The target was a helix-turn-helix protein from Pseudomonadota, possibly one domain of a longer chain.

Target sequence: MPLLDNLKTAEDLRQQIAAAARDRRLALNLTQKALSDRSGVSIATLRRFEGGGPASLETVLALAEALGALDGFGALFPLPEAQTLDDLDAPAPRRRASGRRAQ

Starting nanobody, numbered sequentially along the chain: QVQLQESGGGLEQPGGSLRLSCATSGVSVSRLNVGWYRQAPGKQRELVATFSAVGLKNYADFVEGRFTISRDNAKNTVYLQMNGLRPEDTAVYYCHAWVSVWGSGRFEEYWGQGTQVTVSS

All structures and binding effects described here were predicted by computation, and none was measured.

## Variant 1: K57→G + N58→F

Both swaps lay in CDR2 of the starting design, the first incumbent. K57 grazed target G40, while N58 hydrogen-bonded to target S36 and rested against G40. The variant ranked far worse and could not be placed reliably on the target. Phenylalanine cannot make the side-chain hydrogen bond, and glycine may have loosened the loop, but the two effects were not separated.

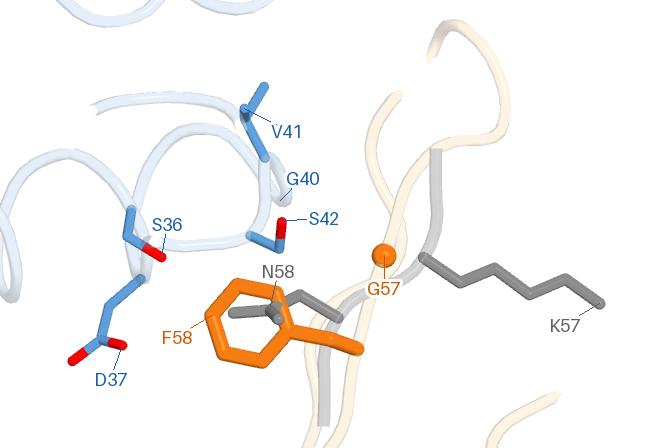
K57→G + N58→F near target S36, D37 and G40, with old side chains in gray, new ones in orange and target residues in blue. These views use one predicted model apiece and draw its polar contacts as dashes; only those that persist from model to model count as bonds in the text.

## Variant 2: W98→V

W98 in CDR3 hydrogen-bonded to the backbone of target R38 and lay against R38, E65 and A66. With valine there, the design scored far below the incumbent, and no dependable binding pose emerged. Valine lacks both the broad ring and its hydrogen-bond donor, so it probably could not span these residues.

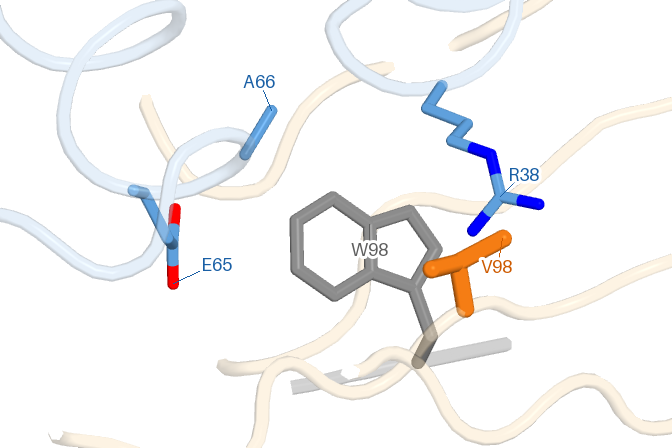
W98→V beside target R38, E65 and A66.

## Variant 3: S52→L + W102→G

S52 in CDR2 only brushed target S39, whereas W102 in CDR3 covered target L70 and D71. The pair ranked far worse, leaving the binding mode uncertain. Glycine removed a large nonpolar surface and leucine may have crowded a tight spot; either could account for the loss.

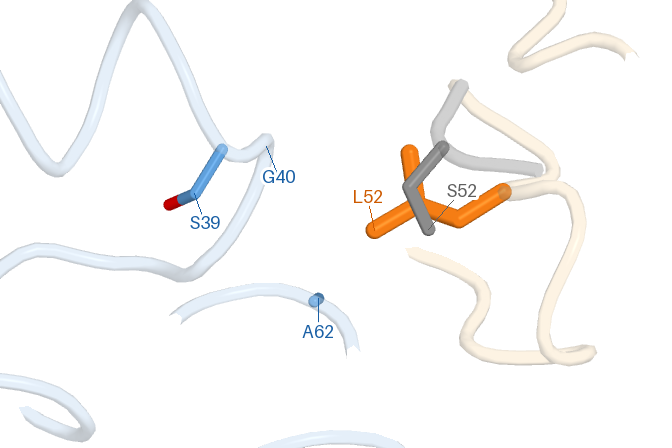
S52→L near target S39, G40 and A62.

## Variant 4: L56→V + K57→R

In CDR2, L56 leaned on target E58, and K57 had only its light contact with G40. This variant also fell far below the incumbent and yielded no trustworthy complex. Arginine preserved the charge, so the shorter reach of valine was a plausible cause, though neither swap was tested alone.

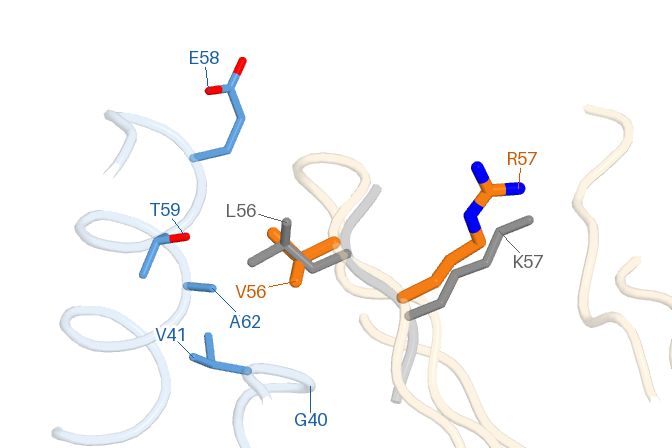
L56→V + K57→R near target G40, V41, E58 and T59.

## Variant 5: N33→K + V54→K

N33 in CDR1 hydrogen-bonded to target E65, and V54 in CDR2 sat against target E58. The double lysine variant ranked far worse, with no reliable pose. Although both positions faced glutamates, the long side chains may not have fitted where compact ones had served.

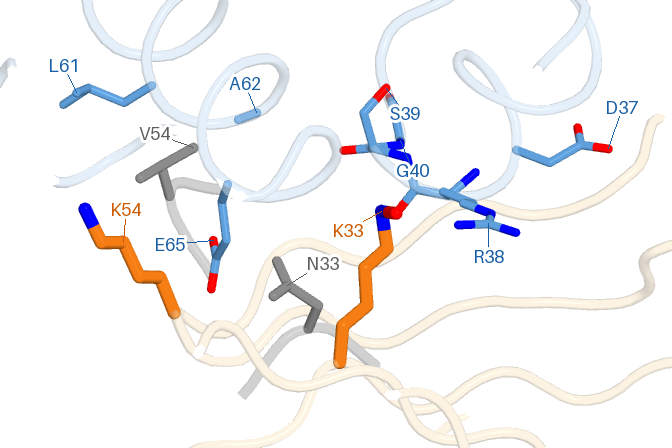
N33→K + V54→K near target R38, L61, A62 and E65.

## Variant 6: T50→A

T50 in CDR2 made only glancing contact with target D37 and G40. The alanine variant ranked level with the incumbent and was not kept. It grazed the same two residues, suggesting that the threonine hydroxyl contributed little in this design.

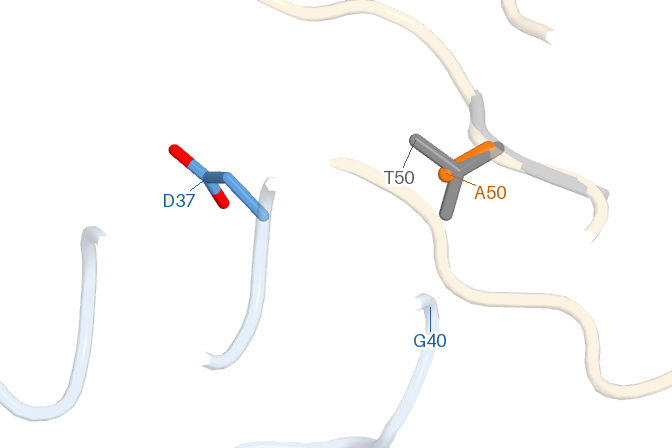
T50→A beside target D37 and G40.

## Variant 7: T50→S + L56→I

These CDR2 swaps replaced the threonine skimming target D37 and G40 and the leucine resting on target E58. Together they scored below the incumbent. S50 kept the faint contacts and I56 reached target V41 as well as E58, but binder N58 lost its hydrogen bond to S36. Since position 50 had tolerated alanine, the likelier explanation was that isoleucine, which branches near the backbone, shifted the loop.

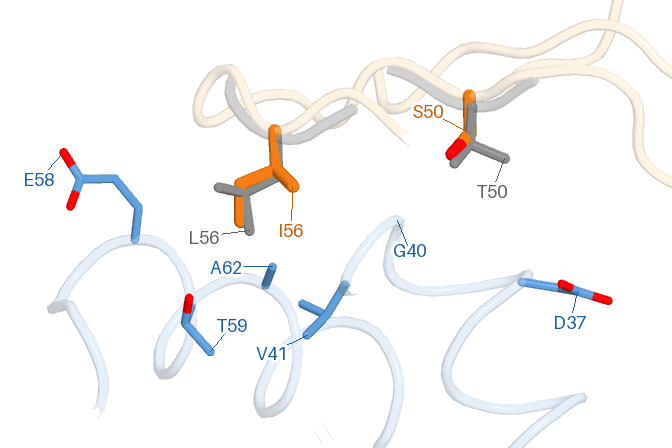
T50→S + L56→I near target D37, G40, V41 and E58.

## Variant 8: K57→Y

Tyrosine replaced the CDR2 lysine at the edge of target G40. The ranking was essentially unchanged, and the incumbent stayed. Y57 made the same marginal contact, so this side chain probably pointed away from the interface and did not need a positive charge.

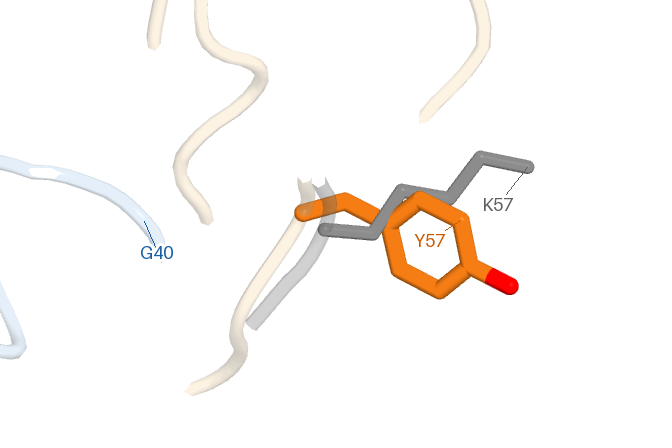
K57→Y beside target G40.

## Variant 9: S52→E

S52, the CDR2 residue in slight contact with target S39, became glutamate. The design dropped far below the incumbent and had no credible pose. Leucine here had also been part of a heavy loss, which suggested little room for a larger side chain, perhaps compounded by placing a charge there. A residue with few contacts was not necessarily free to change.

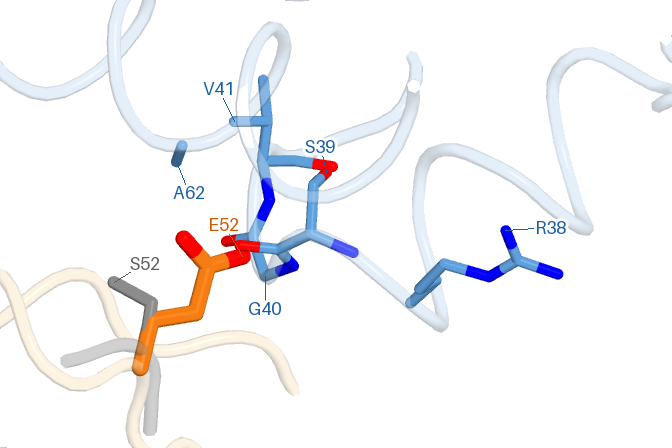
S52→E, laid onto the earlier design's pose, near target R38, S39 and G40.

## Variant 10: L56→F + S100→N

L56 in CDR2 contacted target E58, and S100 in CDR3 hydrogen-bonded to target E65. Swapping both gave a far worse ranking and no well-defined complex. Asparagine can form hydrogen bonds, but its greater length may have spoiled the geometry at E65. The share due to phenylalanine was unknown.

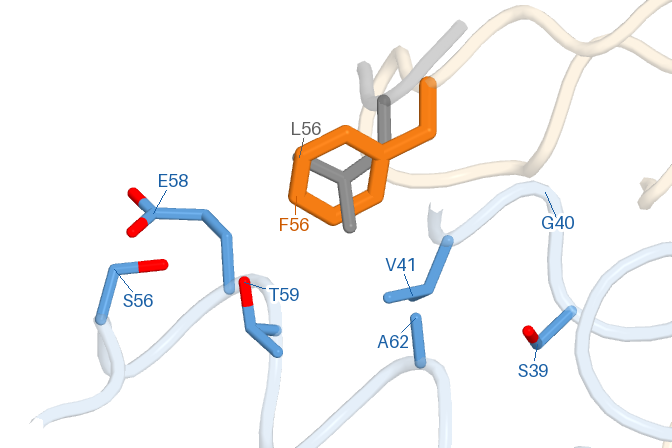
L56→F near target G40, V41, E58, T59 and A62.

## Variant 11: L56→F + S100→H

Phenylalanine again replaced the leucine on target E58, this time with histidine replacing the serine bonded to target E65. The variant ranked worse than the incumbent, though less severely than variant 10. F56 spread over target G40, V41, E58, T59 and A62. H100 lay against E65, G68 and L70 and hydrogen-bonded to D71, while binder W102 gained target G74. Histidine thus suited position 100 better than asparagine alongside F56, but the added contacts may not have repaid the lost serine bond to E65.

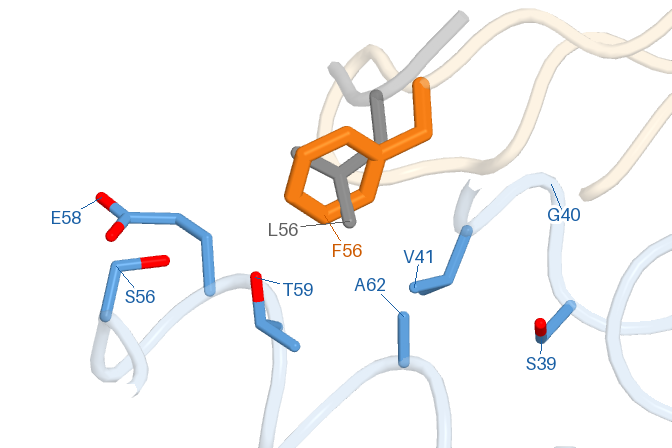
L56→F with target V41, E58, T59 and A62 around it.

## Variant 12: W98→M

Methionine replaced the CDR3 tryptophan that spanned target R38, E65 and A66 and bonded to the R38 backbone. It scored below the incumbent. M98 retained only packing against R38, and binder S100 lost its hydrogen bond to E65, although binder F107 gained contact with that glutamate. The loss was milder than with valine, consistent with a flexible chain replacing part of the ring's surface but not its hydrogen bond.

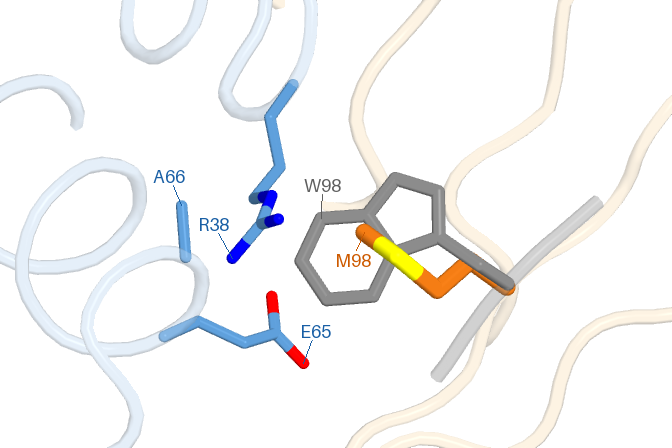
W98→M beside target R38, E65 and A66.

## Variant 13: T50→H + A53→K

In CDR2, T50 lightly touched target D37 and G40, and A53 had no persistent target contact. The combination ranked worse. H50 nevertheless hydrogen-bonded to the backbone of target R38 and pressed against G40, and K53 formed a salt bridge with E65. These gains did not explain the result; crowding or the cost of burying polar groups may have outweighed them.

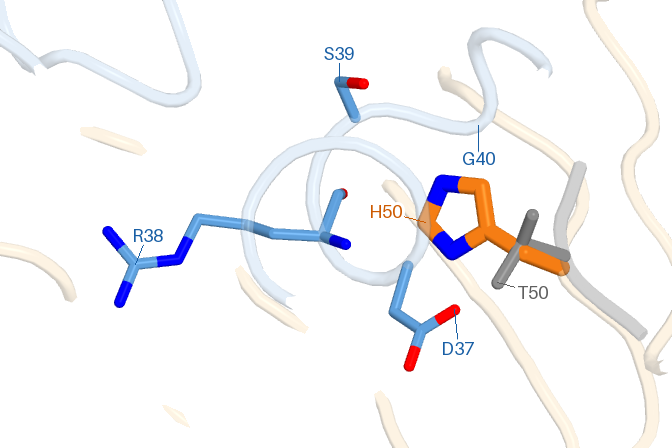
T50→H near target D37, R38, S39 and G40.

## Variant 14: E109→D

E109 in CDR3 had no lasting contact with the target. Shortening it to aspartate gave a design that ranked better and became the incumbent. D109 formed a salt bridge with target R38, and binder T50 now hydrogen-bonded to the D37 backbone and settled against G40. With the charge unchanged, the benefit probably came from the shorter side chain holding its carboxylate where the arginine could meet it.

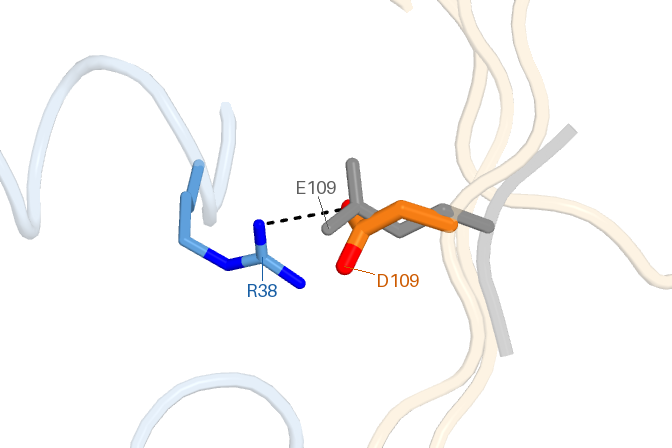
E109→D beside target R38.

## Variant 15: N58→H + V99→R

N58 in CDR2 still bonded to target S36 and lay against G40, while V99 in CDR3 made no regular target contact. This variant scored above the D109 incumbent and replaced it. H58 preserved both contacts and added a hydrogen bond to target D37. R99 only grazed E65, but neighboring S100 gained a backbone hydrogen bond and packing with that residue. Histidine offered the polar atoms that phenylalanine had lacked, and arginine may have repositioned CDR3, but neither could be credited alone.

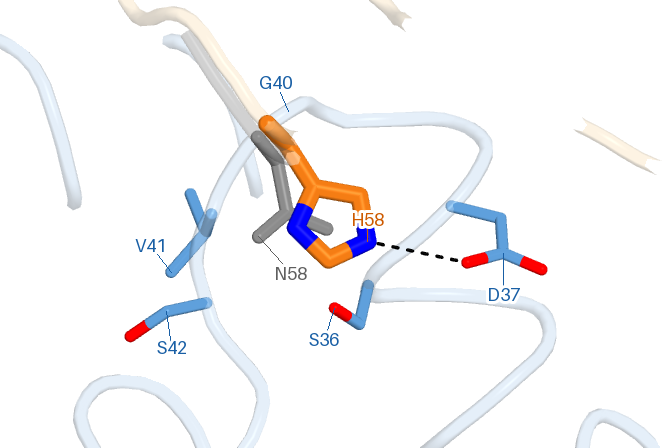
N58→H near target S36, D37, G40 and S42.

## Variant 16: T50→P

In the incumbent, T50 of CDR2 hydrogen-bonded to the backbone of target D37 and rested on G40. Proline left the ranking about where it was and was not adopted. P50 kept only the G40 contact. Binder H58 lost its bond to D37 but gained one to the S36 backbone and contact with S42, while binder F107 lost target A66. The changes may have offset one another, and the threonine hydroxyl again appeared dispensable.

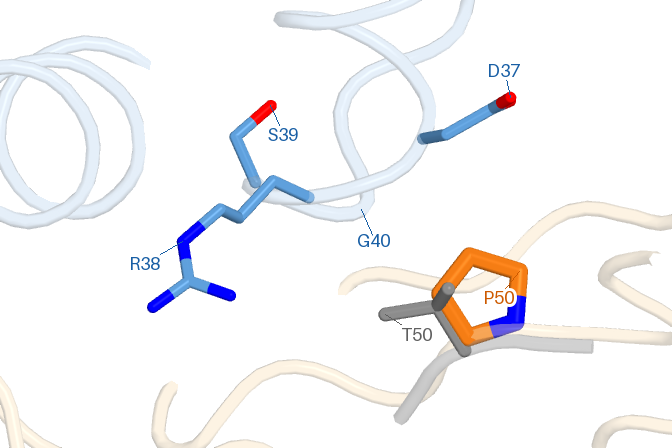
T50→P near target D37, R38 and G40.

## Variant 17: W98→L + G103→R

Both swaps fell in CDR3, where W98 bonded to the backbone of target R38 and covered R38, E65 and A66, and the G103 backbone bonded to target D71. The result ranked far worse than the incumbent. L98 touched R38 and A66 without the hydrogen bond, and R103 merely brushed D71 despite its opposite charge.

Elsewhere, binder N33 exchanged its bond to E65 for one to the R38 backbone, H58 lost its bond to D37, and F107 reached target L28. The S100 backbone stopped bonding to E65, although a bond to the E65 backbone appeared. Losing tryptophan probably contributed, as in the single swaps, and arginine may also have distorted a turn that needed glycine.

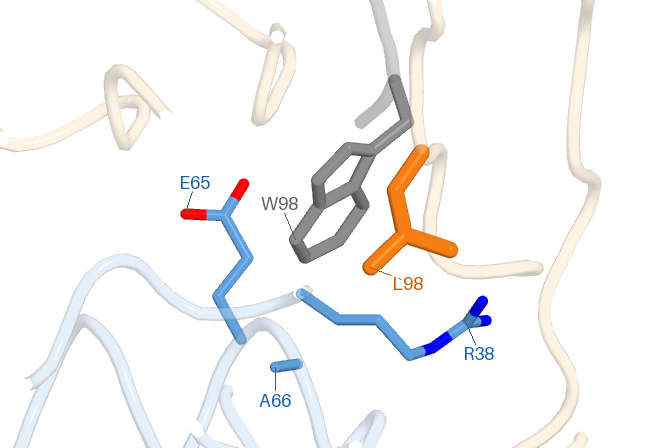
W98→L beside target R38, E65 and A66.

## The resulting design

Variant 15 was the best overall, carrying E109→D and N58→H + V99→R. It ranked far better than the start, and its predicted interface was moderately confident.

Final sequence: QVQLQESGGGLEQPGGSLRLSCATSGVSVSRLNVGWYRQAPGKQRELVATFSAVGLKHYADFVEGRFTISRDNAKNTVYLQMNGLRPEDTAVYYCHAWRSVWGSGRFEDYWGQGTQVTVSS

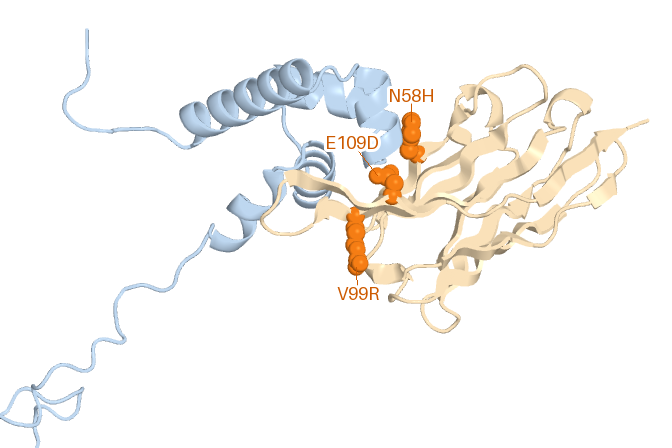
The final complex, with the target in pale blue, the binder in pale orange and side chains differing from the start as orange spheres.

## What the predictions favored

The predictions favored a large aromatic hydrogen-bond donor at binder position 98, bridging target R38, E65 and A66; every replacement of that tryptophan ranked worse. Target R38 was also best served by a short acid at position 109. Target E65 was held by the compact polar residues N33 and S100. Farther along CDR3, W102 covered target L70, D71 and G74, the G103 backbone bonded to D71, and F107 lay against A66 and G68, although none of these was changed in isolation.

On the CDR2 side, the favored arrangement had a polar side chain at position 58 bonding to target S36 and D37, with histidine adopted together with R99. Nonpolar V54 and L56 lay against target E58, and framework L47 against D37. Position 52 appeared to need a small residue, whereas position 50 accepted alanine or proline and position 57 accepted tyrosine, without gain.

The predictions argued against shrinking W98, enlarging S52, or giving up the hydrogen bonds to target S36 and E65. Lysines at positions 33, 53 and 54 and arginine at 103 occurred only in paired swaps that ranked worse, so a nearby target acid was not enough to justify a positive charge. Predicted binding improved when new polar contacts were added with the existing ones intact, and even then a new contact did not guarantee a gain.